# Reading an antibody interface with a spore coat protein

The starting design is an antibody Fv set against a mostly helical spore coat protein from Bacillota, possibly a single domain of it.

Target: MMQLTEMELMHLGEQLRAEALAIAKYATCAQQSTDPKLQQMYSRIADRHRSHYETLLRNVQNLAPQRQF

Starting design: VH: EVQLVESGGGLVQPGGSLRLSCAASGFTISSGVMNWVRQAPGKGLEWVGEIINVTPLVTTHYAESVKGRFTISRDDSKNSLYLQMNSLKTEDTAVYYCARYYYGVPGFDSGGTSTDPWGQGTTVTVSS VL: DIVMTQTPLSLSVTPGQPASISCKSSQSLVDYEGDTQLNWVLQKPGQSPQRLIYEVSNRDSGVPDRFSGSGSGTDFTLKISRVEAEDVGVYYCMQSVRLFTFGQGTKLEIK

Here is the predicted structure of the unmutated complex.
Amino acid sequence: MMQLTEMELMHLGEQLRAEALAIAKYATCAQQSTDPKLQQMYSRIADRHRSHYETLLRNVQNLAPQRQF
Amino acid sequence: EVQLVESGGGLVQPGGSLRLSCAASGFTISSGVMNWVRQAPGKGLEWVGEIINVTPLVTTHYAESVKGRFTISRDDSKNSLYLQMNSLKTEDTAVYYCARYYYGVPGFDSGGTSTDPWGQGTTVTVSS
Amino acid sequence: DIVMTQTPLSLSVTPGQPASISCKSSQSLVDYEGDTQLNWVLQKPGQSPQRLIYEVSNRDSGVPDRFSGSGSGTDFTLKISRVEAEDVGVYYCMQSVRLFTFGQGTKLEIK
Repeated sequence: MMQLTEMELMHLGEQLRAEALAIAKYATCAQQSTDPKLQQMYSRIADRHRSHYETLLRNVQNLAPQRQF
Repeated sequence: EVQLVESGGGLVQPGGSLRLSCAASGFTISSGVMNWVRQAPGKGLEWVGEIINVTPLVTTHYAESVKGRFTISRDDSKNSLYLQMNSLKTEDTAVYYCARYYYGVPGFDSGGTSTDPWGQGTTVTVSS
Repeated sequence: DIVMTQTPLSLSVTPGQPASISCKSSQSLVDYEGDTQLNWVLQKPGQSPQRLIYEVSNRDSGVPDRFSGSGSGTDFTLKISRVEAEDVGVYYCMQSVRLFTFGQGTKLEIK
């Protein structure tokens, strides 16, 4: 099956939002931490969520090109 | 001190348009999640929409009641958030608040932003 | 949409007495990371709303420890151990796992 159901698209949209929120959360933590090791840890977590977000968005755009997320 | 100040409210007829502004000071709006929340006279709080910064990307989401009619945007050079409201209806009459949403990390101090700021609100009245 | 239902909608309390507000969600508020995204917001008379509690039980900075949150799954409670005059206002629960939804609000008054 090359197309997603409406329920699958809604679930993917919710996951995209969750990744966006995680990016924002950990980027803020990294910016505001005073411990260099924690700053680096938070930055890596934010970057990992950014990578997940970008991969997920590409997959959704390829499978549902007419859908806006 | 962190502060949000809304402006641009007023009286408008059904079908009209209005643009609300939210000026932020004491923090950078591009570093978090910003929201619009409204409160109709004598009623409770109703979420309107959000803008999430995932630099370089920006995502927005809206309540079903306003989707397609309202648009959230920001201007980073002015540290300001906007709500463009089109095709206004009488049920859009409310006080409109902008607010930052910080999810919080237990035990972590977010640089002195201990309470998510809300603005004082700006009143929009939609009537014939 | 996730529906948030608060009880009671109105509450009159003698100063110094405890108060308890219930919030029930139509769906689980656990997010993809396993955190429960239930918040409590207070709007004092004539003022803008302010968040009191995030992720069920964590008080925002400056919130007195007489406020406590608890619950899991779909059932949550805000407690005030000893109500003071400055606690009057409308209390909202709010979920932030699937966009945002507020409860109807609970008006707290001093009798």

Binder residues carry H: or L: for the heavy or light chain, and target residues have no prefix. Numbering is sequential along each chain.

The target's R17 forms a salt bridge with H:E50, lies against H:H61 and hydrogen-bonds to the backbone of CDR-L3. CDR-H2 covers A20, L21 and I23 and reaches R50, while CDR-H3 stretches from L21 to S33. CDR-L1 meets Q15, A18 and H49.

Every structure here is modelled, and every binding effect computed rather than measured. Each step is compared with the working design, the best so far.

## Step 1: H:V58S/H:Y101E/L:Y32F

L:Y32 rests on Q15 and A18, while H:V58 and H:Y101 have no lasting target contact. What verdict would you give these changes?

Neutral; predicted binding is flat. L:F32 keeps A18 but loses Q15, and the new heavy-chain residues stay unengaged. Elsewhere H:V105 gains Y42 and H:Y103 leaves L21. The hydroxyl of L:Y32 seems dispensable in this combination. We keep the starting design.

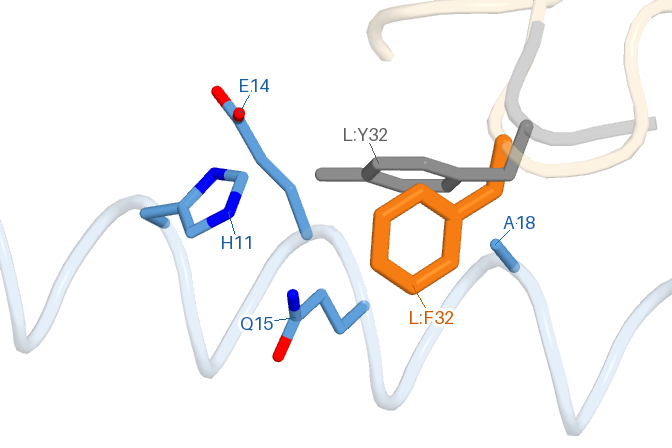
L:Y32F near H11, E14, Q15 and A18, with the old side chain gray, the new one orange and target residues blue. Dashes in these pictures mark polar contacts in a single prediction; the description keeps to bonds found in a majority of the models.

## Step 2: L:E33Y

In CDR-L1, L:E33 hydrogen-bonds to H49. Would you call a tyrosine here enhancing, neutral or detrimental?

Neutral, by prediction. The tyrosine lies against A18, A22 and H49 and hydrogen-bonds to E19, but the backbone of L:L99 loses its bond to R17. Gains and losses may cancel, and the change is set aside.

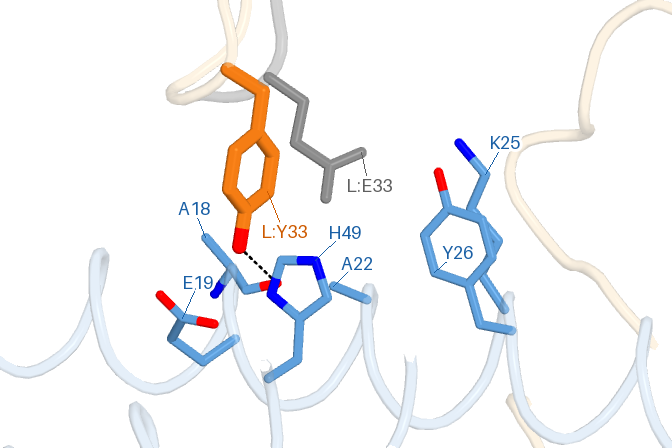
L:E33Y among A18, E19, A22 and H49.

## Step 3: H:L57S/L:E33D/L:V97Y

H:L57 in CDR-H2 grazes the target's own L57, L:E33 bonds to H49, and the backbone of L:V97 bonds to R17. Should we expect these changes to increase affinity?

No; it is expected to stay about level, so none is kept. The serine makes no regular contact, the shorter acid bonds to Y26 instead, and L:Y97 preserves the backbone bond. One polar partner may be as useful as the other for the acid.

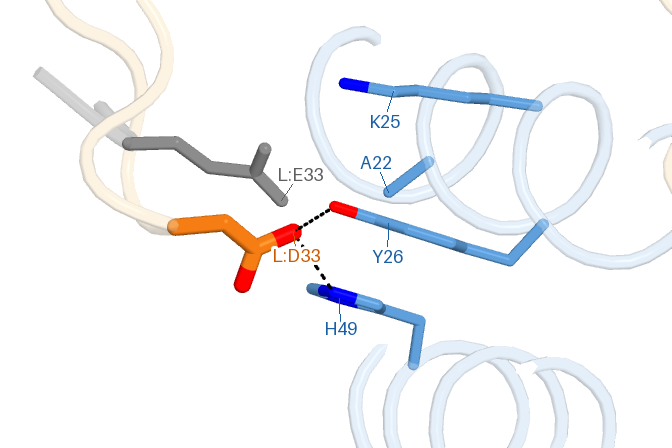
L:E33D beside K25, Y26 and H49.

## Step 4: H:Y103N

H:Y103 in CDR-H3 leans on L21. Would an asparagine variant outcompete the working design?

Plausibly not; they are modelled as evenly matched, and tyrosine stays. Asparagine meets K25, H:V33 picks up L21, and H:V54 loses its backbone bond to R50. The tyrosine apparently offers little net advantage over a small polar residue.

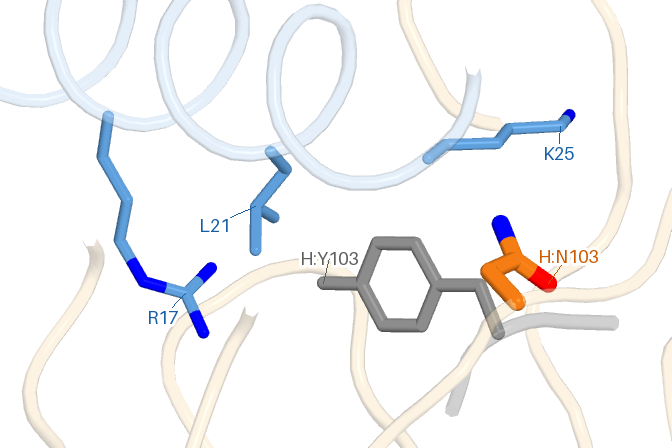
H:Y103N with R17, L21 and K25.

## Step 5: H:F108I/H:T113Q/L:S96D

In CDR-H3, H:F108 covers C29, Q32 and S33, while H:T113 has no regular partner. L:S96 in CDR-L3 brushes R17. Do these changes make the binder stick better?

No, predicted binding stays roughly where it was, and we leave them behind. H:I108 only skims Y42, H:Q113 remains free, and L:D96 lightly touches R17 and L21. New contacts of H:V105 with Y42 and L:Y32 with H49 may offset the missing ring.

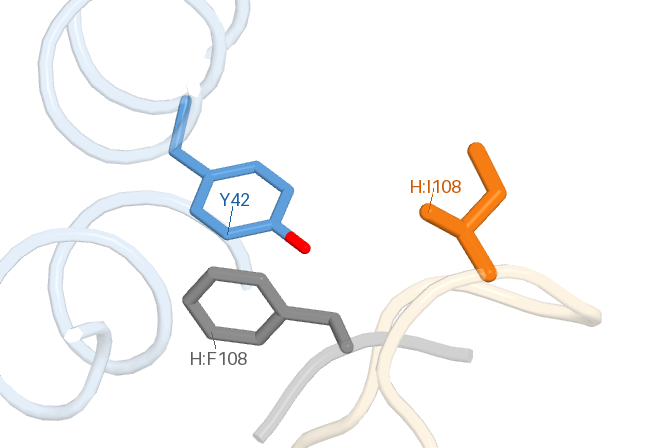
H:F108I near Y42, with the old binder laid onto the new pose.

## Step 6: H:E50R

H:E50 in CDR-H2 forms the salt bridge with R17. What is your verdict on arginine here?

Strongly unfavourable; predicted binding falls sharply, and the variant cannot be placed reliably on the target. The likely cause is that an attraction to R17 becomes a repulsion between positive charges. Glutamate stays.

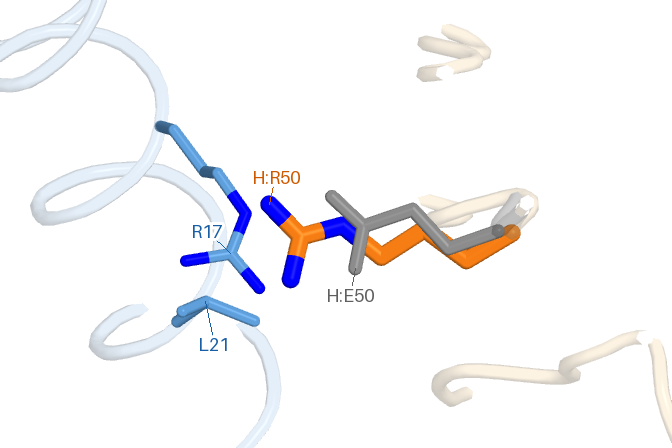
H:E50R near R17 and L21, with the variant laid onto the earlier design's pose.

## Step 7: H:S110N

H:S110 in CDR-H3 just reaches Q32. Is asparagine enhancing, neutral or detrimental?

The computed effect is neutral. Asparagine finds no lasting partner, which suggests the serine's glancing contact contributes little. The working design stands.

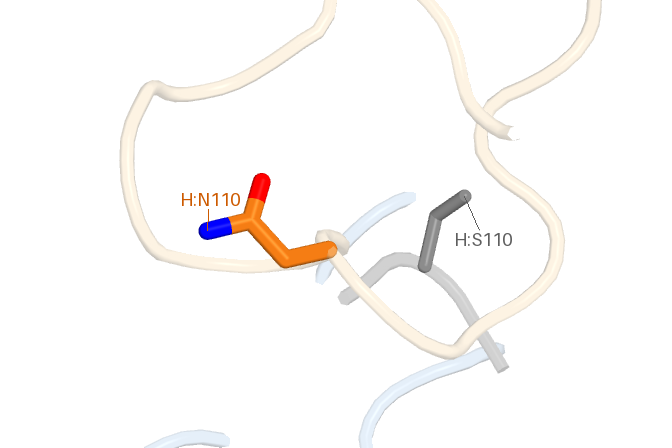
H:S110N, with the old binder laid onto the new pose and no target residue close enough to draw.

## Step 8: H:F108Y

This change adds a hydroxyl to the ring that covers C29, Q32 and S33. Is affinity expected to rise?

No; little difference is expected, so phenylalanine remains. Tyrosine hydrogen-bonds to the backbone of S33 and rests against S33 and Y42, giving up C29 and Q32. That looks like an even trade.

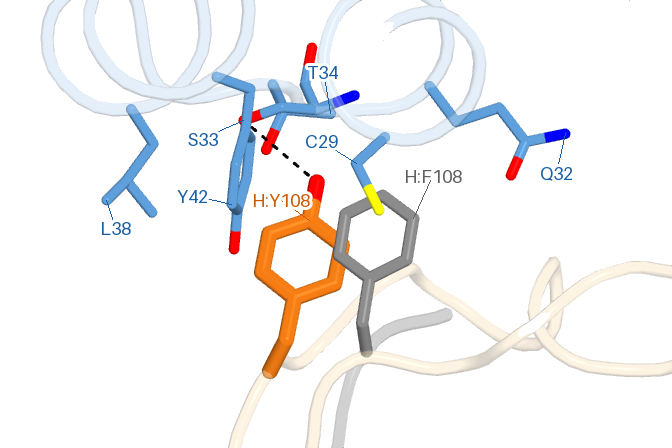
H:F108Y among C29, Q32, S33 and Y42.

## Step 9: H:Y102G/H:G104P/L:V97W

In CDR-H3, H:Y102 sits against T28 and H:G104 grazes K25. L:V97 holds R17 through its backbone. Would this variant outcompete the working design?

Yes, it is predicted to, and it becomes the working design. L:W97 keeps the backbone bond and adds contact with A18, while neither new heavy-chain residue steadily touches the target. Elsewhere H:V54 gains A24, H:V105 gains Q32 and L:E33 bonds to Y26, although H:Y103 leaves L21 and L:L99 loses its bond to R17.

The broad indole may cover the small A18 well, and glycine and proline may reshape the loop by shifting where it can bend. This step cannot separate their contributions.

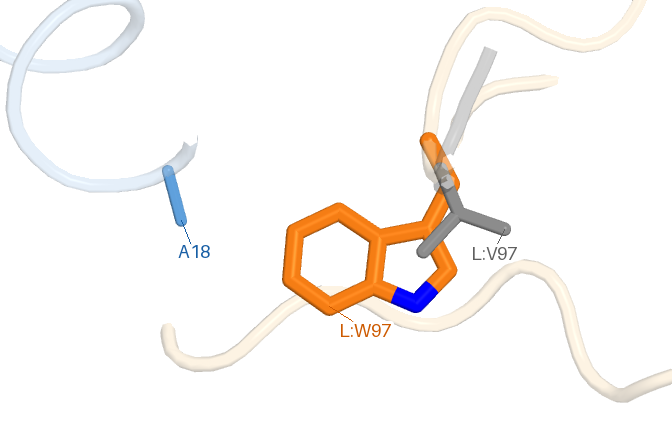
L:V97W beside A18.

## Step 10: H:E50Q/H:V105Y/L:E33R

H:E50 pairs with R17, H:V105 in CDR-H3 touches C29 and Q32, and L:E33 bonds to Y26 and H49. Do these replacements help the binder stick?

No, they make predicted binding far worse and are dropped. No dependable pose emerges, so we cannot read new contacts. Removing the charge opposite R17 is a plausible cause, but a bulky tyrosine or an arginine near K25 could also contribute.

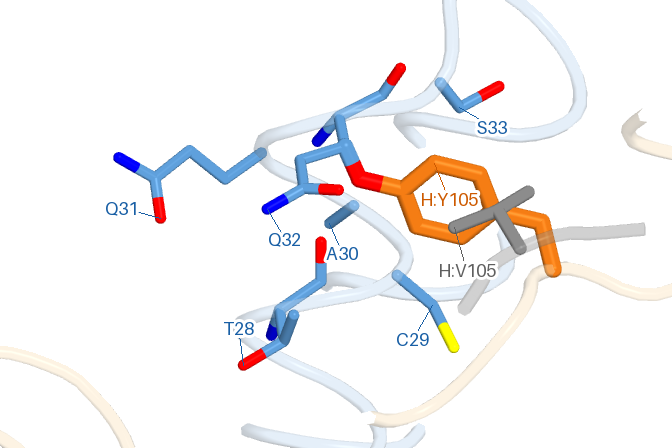
H:V105Y with T28, C29, Q32 and S33.

## Step 11: H:G32M/H:I52M/H:V54E

H:G32 in CDR-H1 brushes A24. In CDR-H2, H:I52 covers A20 and L21, and H:V54 covers I23 and A24 while its backbone bonds to R50. How would you judge this set?

Very unfavourable; computed binding drops steeply, and the binder's placement becomes uncertain. Longer side chains may crowd the helix, and glutamate would bring charge to a nonpolar patch. None is carried forward.

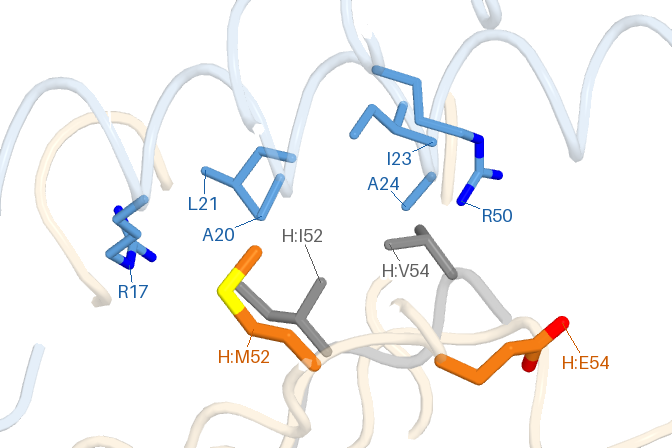
H:V54E/H:I52M near A20, L21, I23, A24 and R50, with the variant laid onto the earlier design's pose.

## Step 12: H:I52F/H:V54D/H:F108S

H:I52 and H:V54 cover that same patch, while H:F108 now only skims Q32. Enhancing, neutral or detrimental?

Detrimental, by a large predicted margin, so the working design holds. H:F52 meets A20, I23 and Y53, H:D54 forms a salt bridge with R50, and H:S108 has no stable partner. The bridge may fail to repay the loss of valine's nonpolar contacts and backbone bond, though the other changes could share the blame.

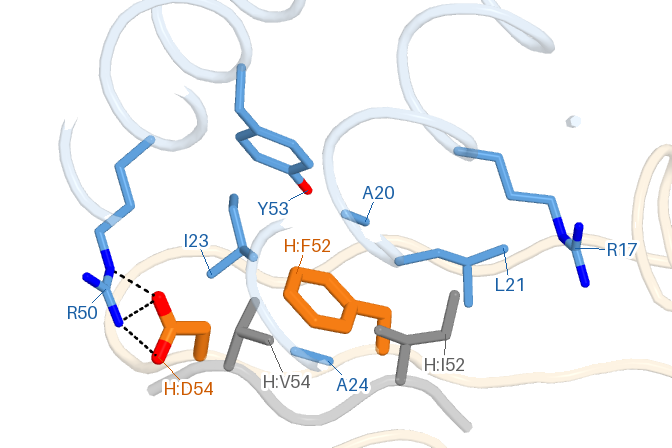
H:I52F/H:V54D with A20, I23, A24, R50 and Y53.

## Step 13: H:Y103F

H:Y103 now lies against K25. Is removing its hydroxyl expected to increase affinity?

Yes, an increase is expected, and H:Y103F joins the working design. The ring settles against L21, A24, K25 and T28. Meanwhile H:V105 leaves Q32, and L:E33 loses its bond to Y26 but gains packing against H49.

Without a hydroxyl needing water or a partner, the ring can probably nestle among the nonpolar parts of these side chains. Asparagine, neutral in the earlier loop, also lacks that hydroxyl but has no ring to bury.

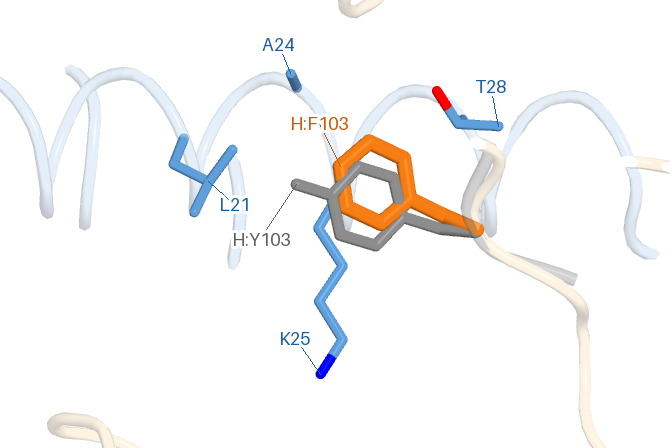
H:Y103F with L21, A24, K25 and T28.

## Step 14: H:V54T/H:L57S/L:R98F

H:V54 covers I23 and A24, H:L57 now rests on A20 and Y53, and L:R98 in CDR-L3 lies along E14. Would this variant win against the working design?

No, it is predicted to lose heavily, and we discard it. H:T54 keeps the backbone bond to R50 and touches A20, I23 and Y53, H:S57 disengages, and L:F98 meets E14 and R17. L:E33 leaves H49, bonds to Y26 and replaces L:D35 in a salt bridge with K25. A more polar CDR-H2 may be costly, as may losing the positive charge near E14.

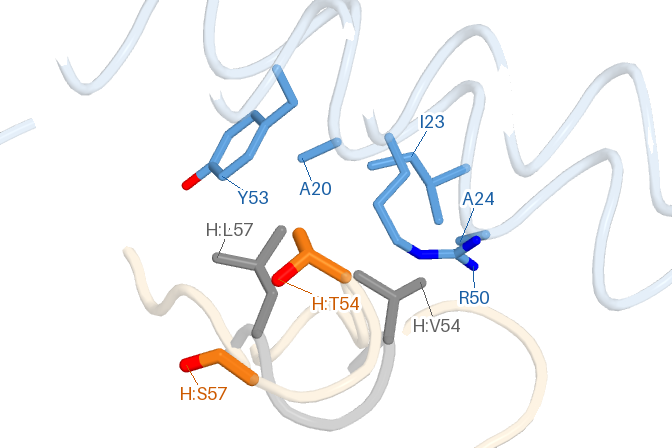
H:V54T/H:L57S near A20, I23, A24, R50 and Y53.

## Step 15: H:T55W

H:T55 in CDR-H2 bonds to R50 through its backbone. Does tryptophan make the binder stick better?

No, modelled binding hardly moves, and threonine stays. The backbone bond persists and the indole adds no contact, so the side chain probably matters little.

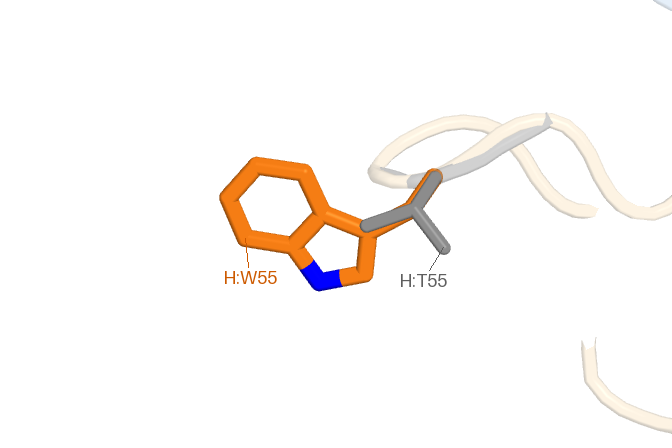
H:T55W, with no target residue close enough to draw.

## Step 16: H:E50D/H:I52V/L:W97R

H:E50 pairs with R17, H:I52 touches A20, and L:W97 covers A18 while its backbone bonds to R17. What verdict do these changes earn?

Unfavourable; predicted binding goes far down, and none is kept. H:D50 retains the salt bridge and H:V52 retains A20, but L:R97 loses the backbone bond and merely grazes A18 and L21. H:L57 also leaves A20. Placing a positive charge near R17 may disturb that site, though the shorter heavy-chain residues could contribute too.

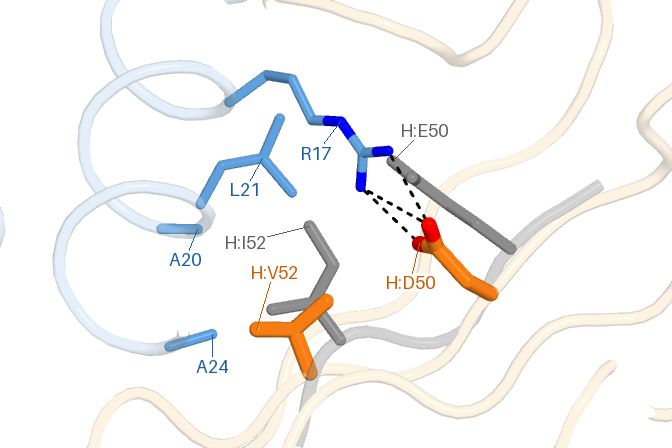
H:I52V/H:E50D with R17, A20, L21 and A24.

## The resulting design

The best design overall carries H:Y102G/H:Y103F/H:G104P/L:V97W, from steps 9 and 13. It is predicted to bind far better than the start, with a confidently modelled interface.

Final design: VH: EVQLVESGGGLVQPGGSLRLSCAASGFTISSGVMNWVRQAPGKGLEWVGEIINVTPLVTTHYAESVKGRFTISRDDSKNSLYLQMNSLKTEDTAVYYCARYGFPVPGFDSGGTSTDPWGQGTTVTVSS VL: DIVMTQTPLSLSVTPGQPASISCKSSQSLVDYEGDTQLNWVLQKPGQSPQRLIYEVSNRDSGVPDRFSGSGSGTDFTLKISRVEAEDVGVYYCMQSWRLFTFGQGTKLEIK

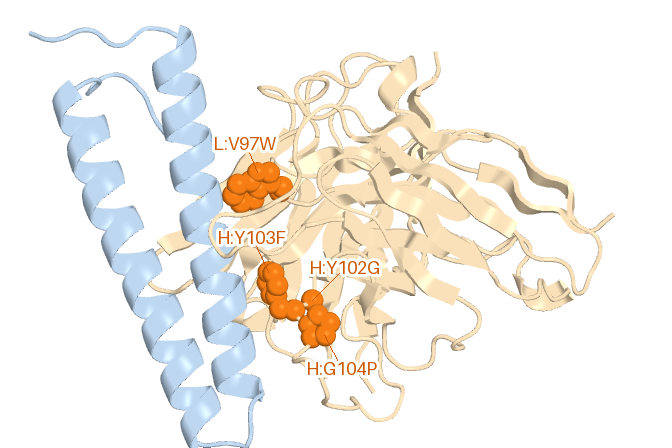
The whole final complex, with the target pale blue, the binder pale orange and side chains that differ from the start as orange spheres.

## What does this target want from a binder?

Around R17, the predictions favour the acid H:E50 and backbone hydrogen bonds from CDR-L3. Along the helix they favour nonpolar side chains: H:I52, H:V54 and H:L57 over A20, I23, A24 and Y53, and H:F103 against L21, A24, K25 and T28. L:W97 over A18 is favoured together with H:G102 and H:P104, although only as a set. In the final model, L:D35 and L:E55 also pair with K25, and the CDR-H2 backbone holds R50.

The replacements tried singly at H:T55, H:F108, H:S110 and L:E33 make little predicted difference, even when they add contacts. The clearest thing to avoid is a positive charge in place of H:E50. With less certainty, because the changes come in groups, the predictions also argue against polar or acidic replacements for H:V54, reshaping H:I52, and arginine in place of L:W97.